# Reading the interface of a minibinder against a coagulation factor 5/8 type protein

The starting design is a helical minibinder of 90 residues that rests mainly through helices 1 and 4 on its target, a coagulation factor 5/8 type protein from Ktedonobacterales. All structures and outcomes here come from a model's predictions, and none has been tested experimentally.

Target sequence, possibly a single domain: MGMQHKFWLLREDQYTYTVWQDLASQCDAPVSLHEDILRYFFDSLQWIPTLNPAKPGLPTGYGLNWWGPTIINQTGGSVFYRVWSAWSQLLSCGPEKLRLQGAFTWQWPFPESEHLLEEDQIHILGCYETLDINRDELISICTTFAGFGEQAATGEFFILHEGI

Starting binder sequence: GEEERARRMHKLRPSMREGADEIQEYNDDNVKDPGDKAVVQEVIEAFKSSDENDILDAIKLAEEEDLAEDVRAYLLFVLRKALKLIRKLQ

The binder gathers M16, F47, V78, A82 and L85 around target W67, a loop tryptophan. Binder E22 hydrogen-bonds to that loop's backbone, while binder K11, E18, D29 and K81 form salt bridges with target E129, R39, K55 and E162, respectively.

Each step makes substitutions in the parent, the best binder so far, and is compared with it.

## Step 1: Positions 22 and 81

The substitutions are E to V at position 22 and K to M at position 81. E22 hydrogen-bonds to the backbone of target W66, W67 and G68. K81 lies against target W67 and I164, pairs with E162 and bonds to the G163 backbone.

The result is a large predicted loss, and the parent stays. The variant cannot be placed reliably on the target. Losing polar interactions may be responsible, but neither substitution can be blamed alone.

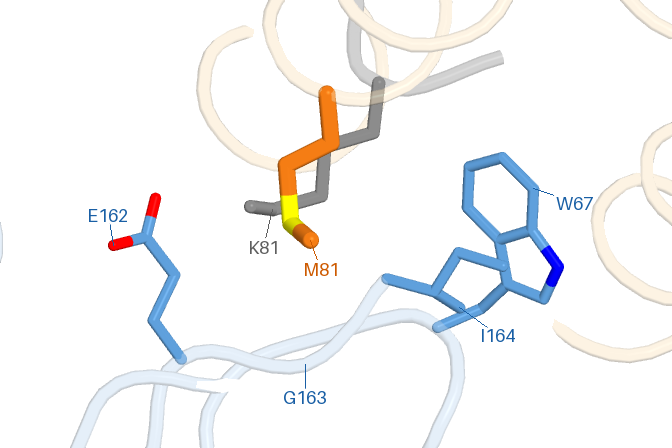
K to M at position 81, with the old side chain gray, the new one orange, and target W67, E162, G163 and I164 blue. The close-ups each come from a single predicted structure, whose polar contacts are dashed; the text goes by what most predictions agree on, which may be fewer bonds.

## Step 2: Position 89

Near the end of helix 4 comes L to Y at position 89. The leucine only grazes target M1.

The calculation favors this variant, which becomes the parent. Y89 rests against target M1, and that fuller contact may be what helps in this design.

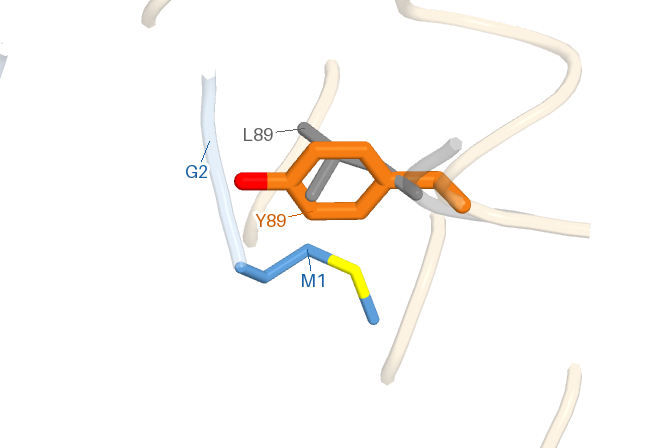
L to Y at position 89, beside target M1 and G2.

## Step 3: Position 74

This step makes Y to M at position 74, where the helix 4 tyrosine contacts target A54.

The variant comes out far behind in the prediction and is dropped. No dependable binding arrangement emerges. Since this substitution stands alone, it suggests that a flexible methionine cannot replace the ring's support of the interface or of the binder's own fold.

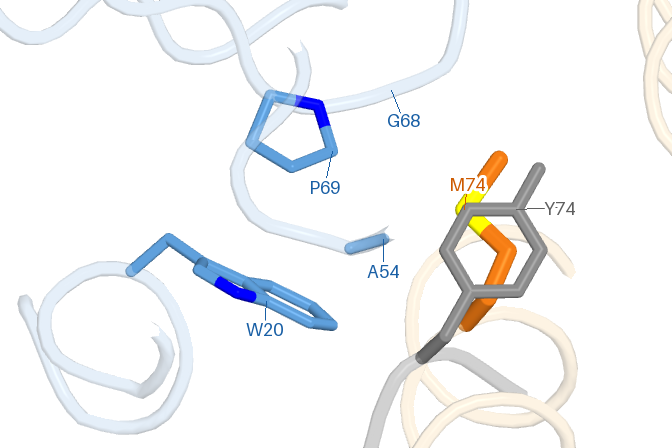
Y to M at position 74, with target W20, A54, G68 and P69.

## Step 4: Positions 22 and 73

Here E to H at position 22 accompanies A to S at position 73. E22 bonds to the backbone of the target's W67 loop, and A73 sits against target W20 and Q21.

The pair is far inferior by the score and is set aside. Its placement is uncertain. Histidine may fit the loop poorly, or serine's hydroxyl may be unwelcome beside target W20.

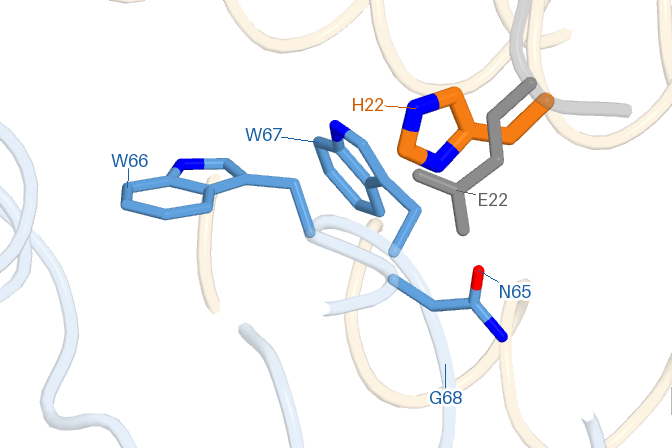
E to H at position 22, with target N65, W66, W67 and G68.

## Step 5: Positions 26 and 89

Two tyrosines change: Y to R at position 26 and Y to W at position 89. Y26 lies against target A54 and K55, and Y89 against target M1.

This variant is expected to be a much weaker binder, so the parent remains. Its contacts cannot be read with confidence. Arginine could be repelled by target K55, though the bulkier tryptophan could also contribute.

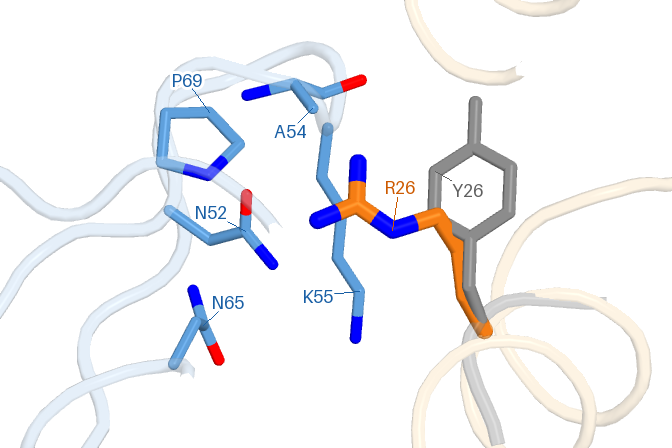
Y to R at position 26, overlaid on the parent's pose near target A54 and K55.

## Step 6: Positions 81 and 82

Next come K to F at position 81 and A to I at position 82. Both original residues touch target W67, and K81 also pairs with target E162.

The calculation strongly disfavors the variant, which is discarded without a trustworthy pose. Phenylalanine cannot form the salt bridge and isoleucine may crowd target W67, so either could explain the loss.

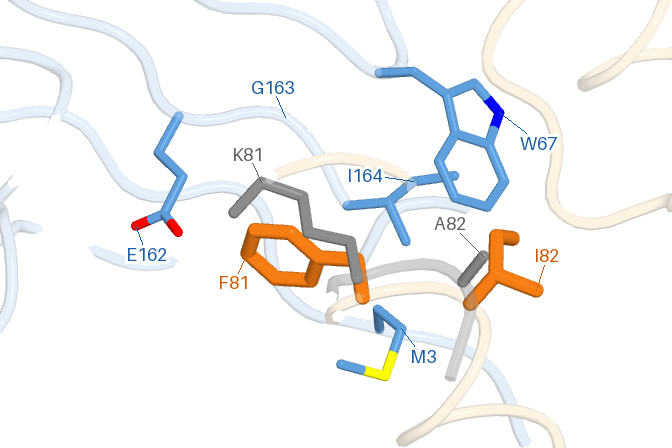
K to F at position 81 and A to I at position 82, overlaid on the parent's pose near target W67, E162 and I164.

## Step 7: Positions 10 and 77

This step combines H to M at position 10 with F to I at position 77. H10 touches target W108, while F77 fits against target W20, G68 and P69.

A large predicted loss leaves the parent in place. The model finds no convincing way to seat the variant. Isoleucine may fail to cover the surface that the flat ring spans, but its effect is not separated from the methionine's.

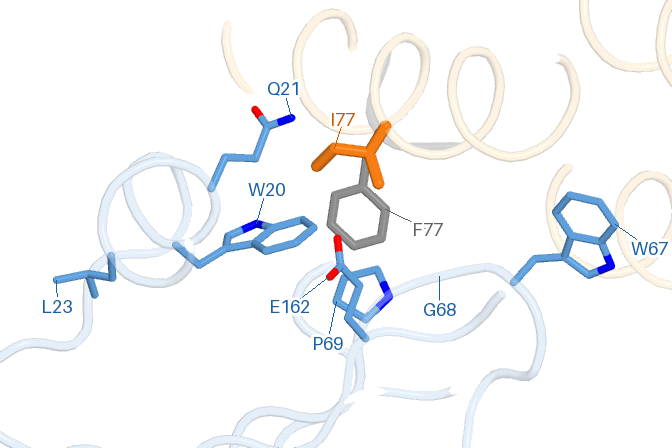
F to I at position 77, with target W20, G68 and P69 among the residues shown.

## Step 8: Positions 30 and 88

The substitutions are N to Y at position 30 and K to Q at position 88. N30 touches target K55, and K88 hydrogen-bonds to the backbone of target G2.

The variant comes out ahead in the prediction, and both substitutions are carried forward. Y30 reaches across target K55, P56 and L58, while Q88 keeps the backbone bond. The ring's broader nonpolar contact is a plausible cause, although glutamine may share the credit.

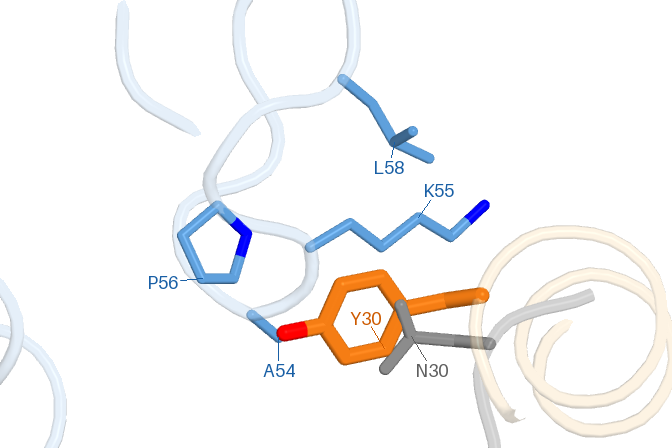
N to Y at position 30, with target A54, K55, P56 and L58.

## Step 9: Positions 30 and 81

Now Y to A at position 30 joins K to S at position 81. Y30 covers target K55, P56 and L58, and K81 meets target W67, E162 and I164.

By the score this variant is far inferior, and it is not kept. A30 retains only target K55. S81 touches target W67 and bonds to the I164 backbone, but the salt bridge is gone. Reduced packing and the missing charge pair probably contribute, in unknown shares.

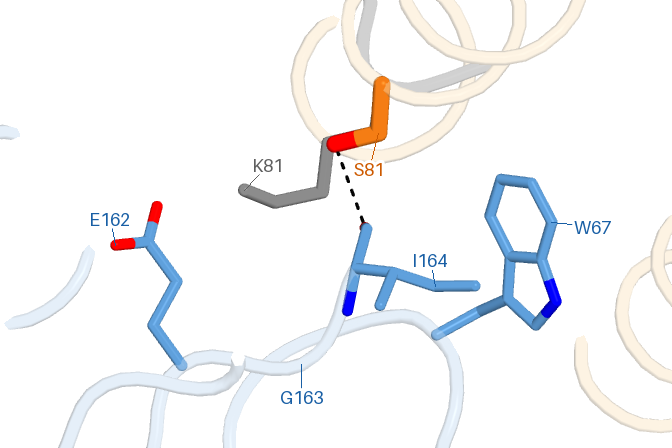
K to S at position 81, with target W67, E162, G163 and I164.

## Step 10: Position 85

The substitution is L to F at position 85, where leucine contacts target M3 and W67.

The prediction is essentially unchanged, and the parent stays. F85 keeps both contacts and adds target I164. Leucine apparently supplies enough nonpolar surface already.

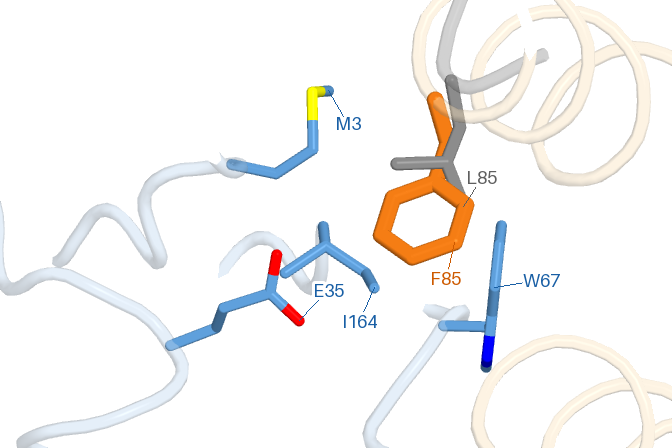
L to F at position 85, with target M3, E35, W67 and I164.

## Step 11: Position 18

A charge is reversed by E to K at position 18. The glutamate forms a salt bridge with target R39.

The calculation has no real preference, so E18 is retained. K18 lies against target F42 and W66, and several other contacts shift. Packing the lysine's long chain against these rings may offset the lost bridge.

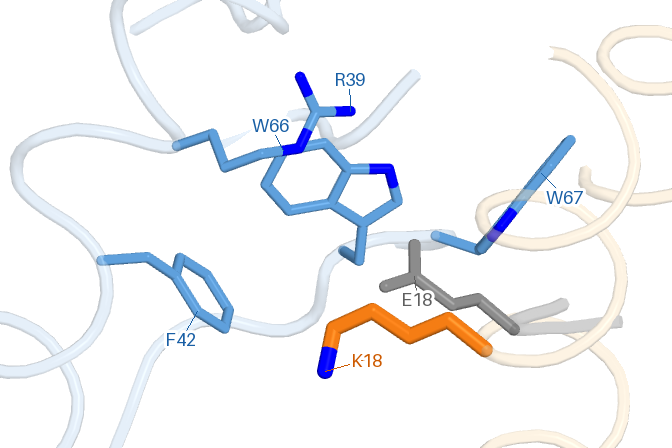
E to K at position 18, with target R39, F42, W66 and W67.

## Step 12: Position 6

Early in helix 1 comes A to I at position 6. In this parent, the alanine has no consistent target contact.

The variant is about level by the score and is not adopted. I6 reaches target W108, but binder H10 loses target W106 and F110, so the changes may cancel.

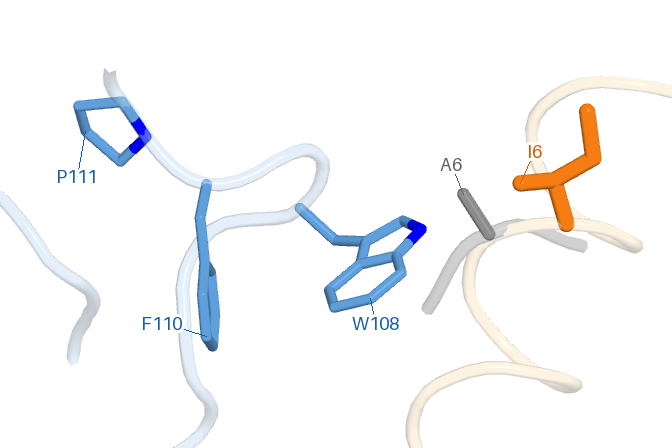
A to I at position 6, with target W108, F110 and P111.

## Step 13: Position 22

This step makes E to L at position 22. The glutamate touches target N65 and W67 and hydrogen-bonds along that loop's backbone.

There is no clear predicted gain or loss, and the parent remains. L22 nestles against target W66 and W67, while binder Y74 gains a bond to the W67 backbone. These contacts may compensate for the lost bonds. Glutamate is thus replaceable, and the losses in steps 1 and 4 could reflect the particular replacements or their partner substitutions.

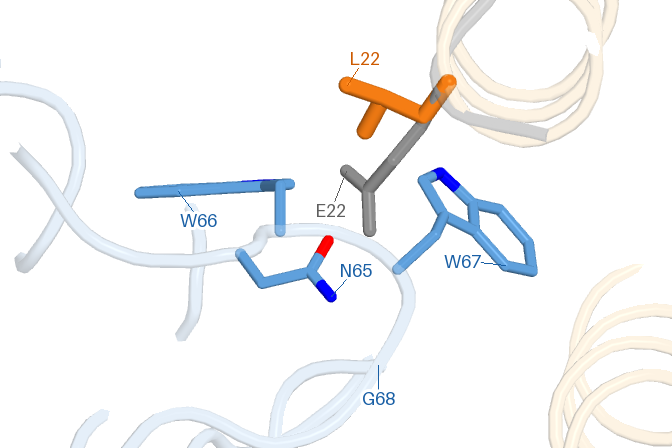
E to L at position 22, with target N65, W66, W67 and G68.

## Step 14: Position 89

Next is Y to V at position 89, where the tyrosine rests on target M1.

The two designs come out about even, and Y89 stays. V89 makes no lasting target contact, and binder Q88 loses its bond to target G2. The ring thus seems dispensable in this parent despite the gain in step 2, a difference the contacts do not explain.

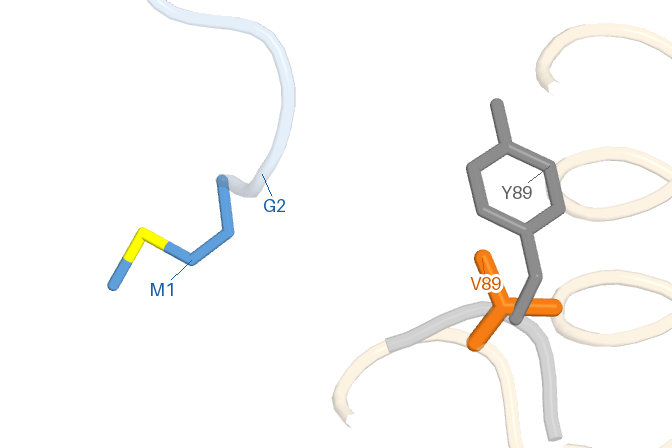
Y to V at position 89, beside target M1 and G2.

## Step 15: Position 10

The substitution is H to Q at position 10. In this parent, histidine contacts target W106 and F110.

The variant is expected to bind about as well, and the parent is kept. Q10 bonds to the backbone of target W106 and touches W108, apparently an even exchange.

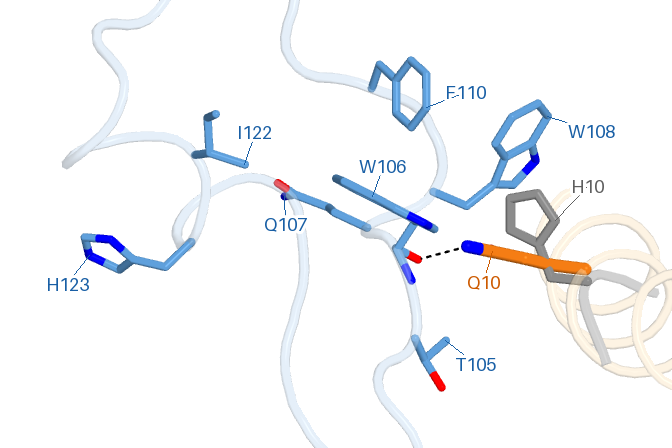
H to Q at position 10, near target W106, W108 and F110.

## Step 16: Positions 8 and 10

Here R to E at position 8 accompanies H to R at position 10. R8 touches target M1, and H10 touches target W106 and F110.

Neither design is clearly favored by the calculation, so the parent stands. E8 scarcely reaches target M1, while R10 bonds to the backbone of target W106 and lies along Q107 and W108. This edge of the site seems to accommodate varied polar side chains.

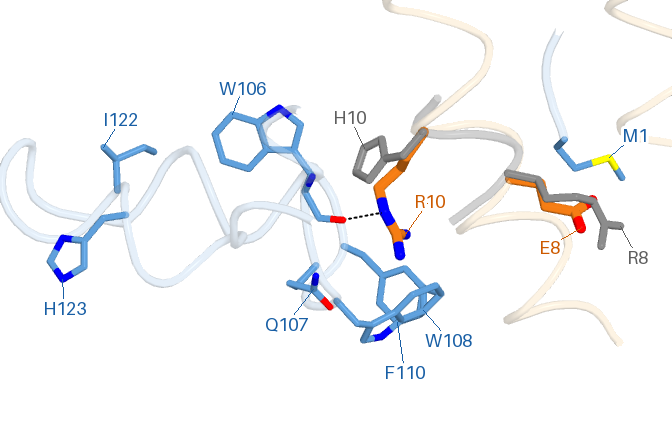
R to E at position 8 and H to R at position 10, near target M1, W106, Q107 and W108.

## Step 17: Position 11

This step makes K to E at position 11. The lysine currently rests against target T105.

The prediction hardly moves, and K11 is retained. E11 has no persistent target contact, and binder R8 and H10 lose target M1 and F110, respectively. These contacts probably contribute little.

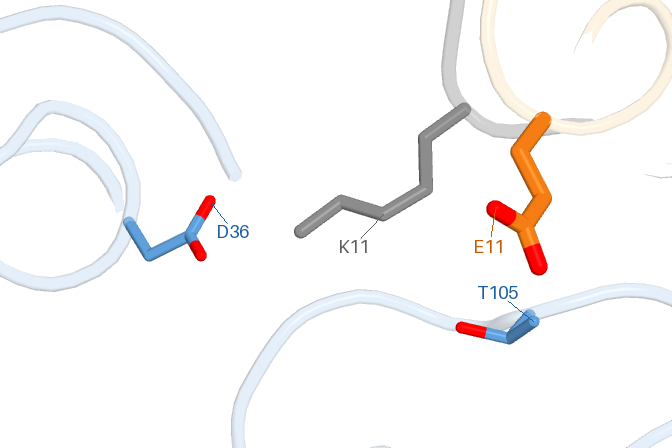
K to E at position 11, with target D36 and T105.

## Step 18: Position 25

The substitution is E to H at position 25, where glutamate only brushes target K55.

The variant roughly ties with the parent by the score and is not taken up. H25 also makes only glancing contact with target K55, suggesting that neither side chain does much for the interface.

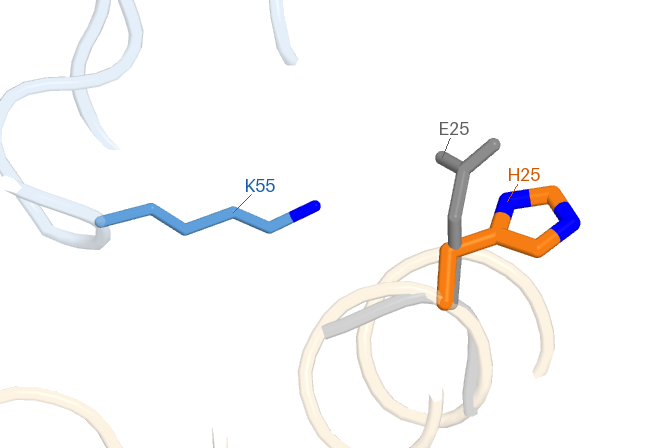
E to H at position 25, beside target K55.

## The best design and what the target wants

The best design is the parent established in step 8. It carries N to Y at position 30, K to Q at position 88 and L to Y at position 89. It is far superior to the start by the score, and its interface is predicted with confidence.

Final binder sequence: GEEERARRMHKLRPSMREGADEIQEYNDDYVKDPGDKAVVQEVIEAFKSSDENDILDAIKLAEEEDLAEDVRAYLLFVLRKALKLIRQYQ

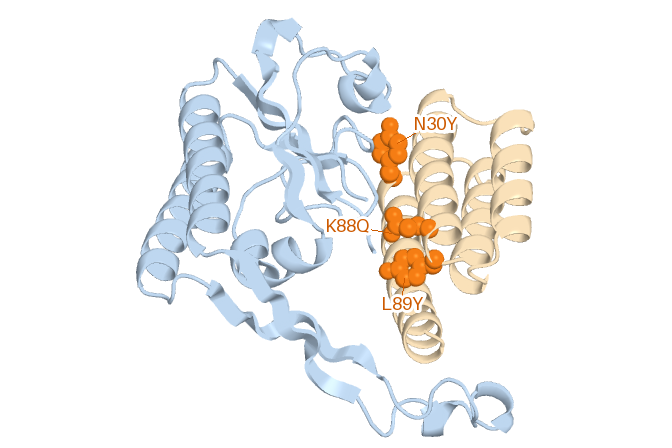
The final complex, with the target pale blue, the binder pale orange and the side chains that differ from the start as orange spheres.

The favored designs surround target W67 with nonpolar binder residues M16, F47, V78, A82 and L85, with phenylalanine also accepted at position 85. Nearby, the predictions prefer Y74 to methionine, the only large loss traced to a single substitution.

Evidence from paired substitutions is less certain. It favors lysine at binder position 81, able both to lie against target W67 and to pair with E162, since every variant lacking it falls far behind. It also favors aromatic rings at binder positions 26 and 30 along the target's K55 loop and at position 77 against target W20 and P69, with alanine at positions 73 and 82.

The predictions allow more freedom elsewhere on the binder. Position 22 accepts glutamate or leucine, position 18 accepts either charge, and positions 6, 8, 10, 11, 25 and 89 each tolerate some change in the final design. What they suggest avoiding is removing the central rings or the charge at position 81, adding bulk at position 82, and placing a positive charge at position 26 beside target K55.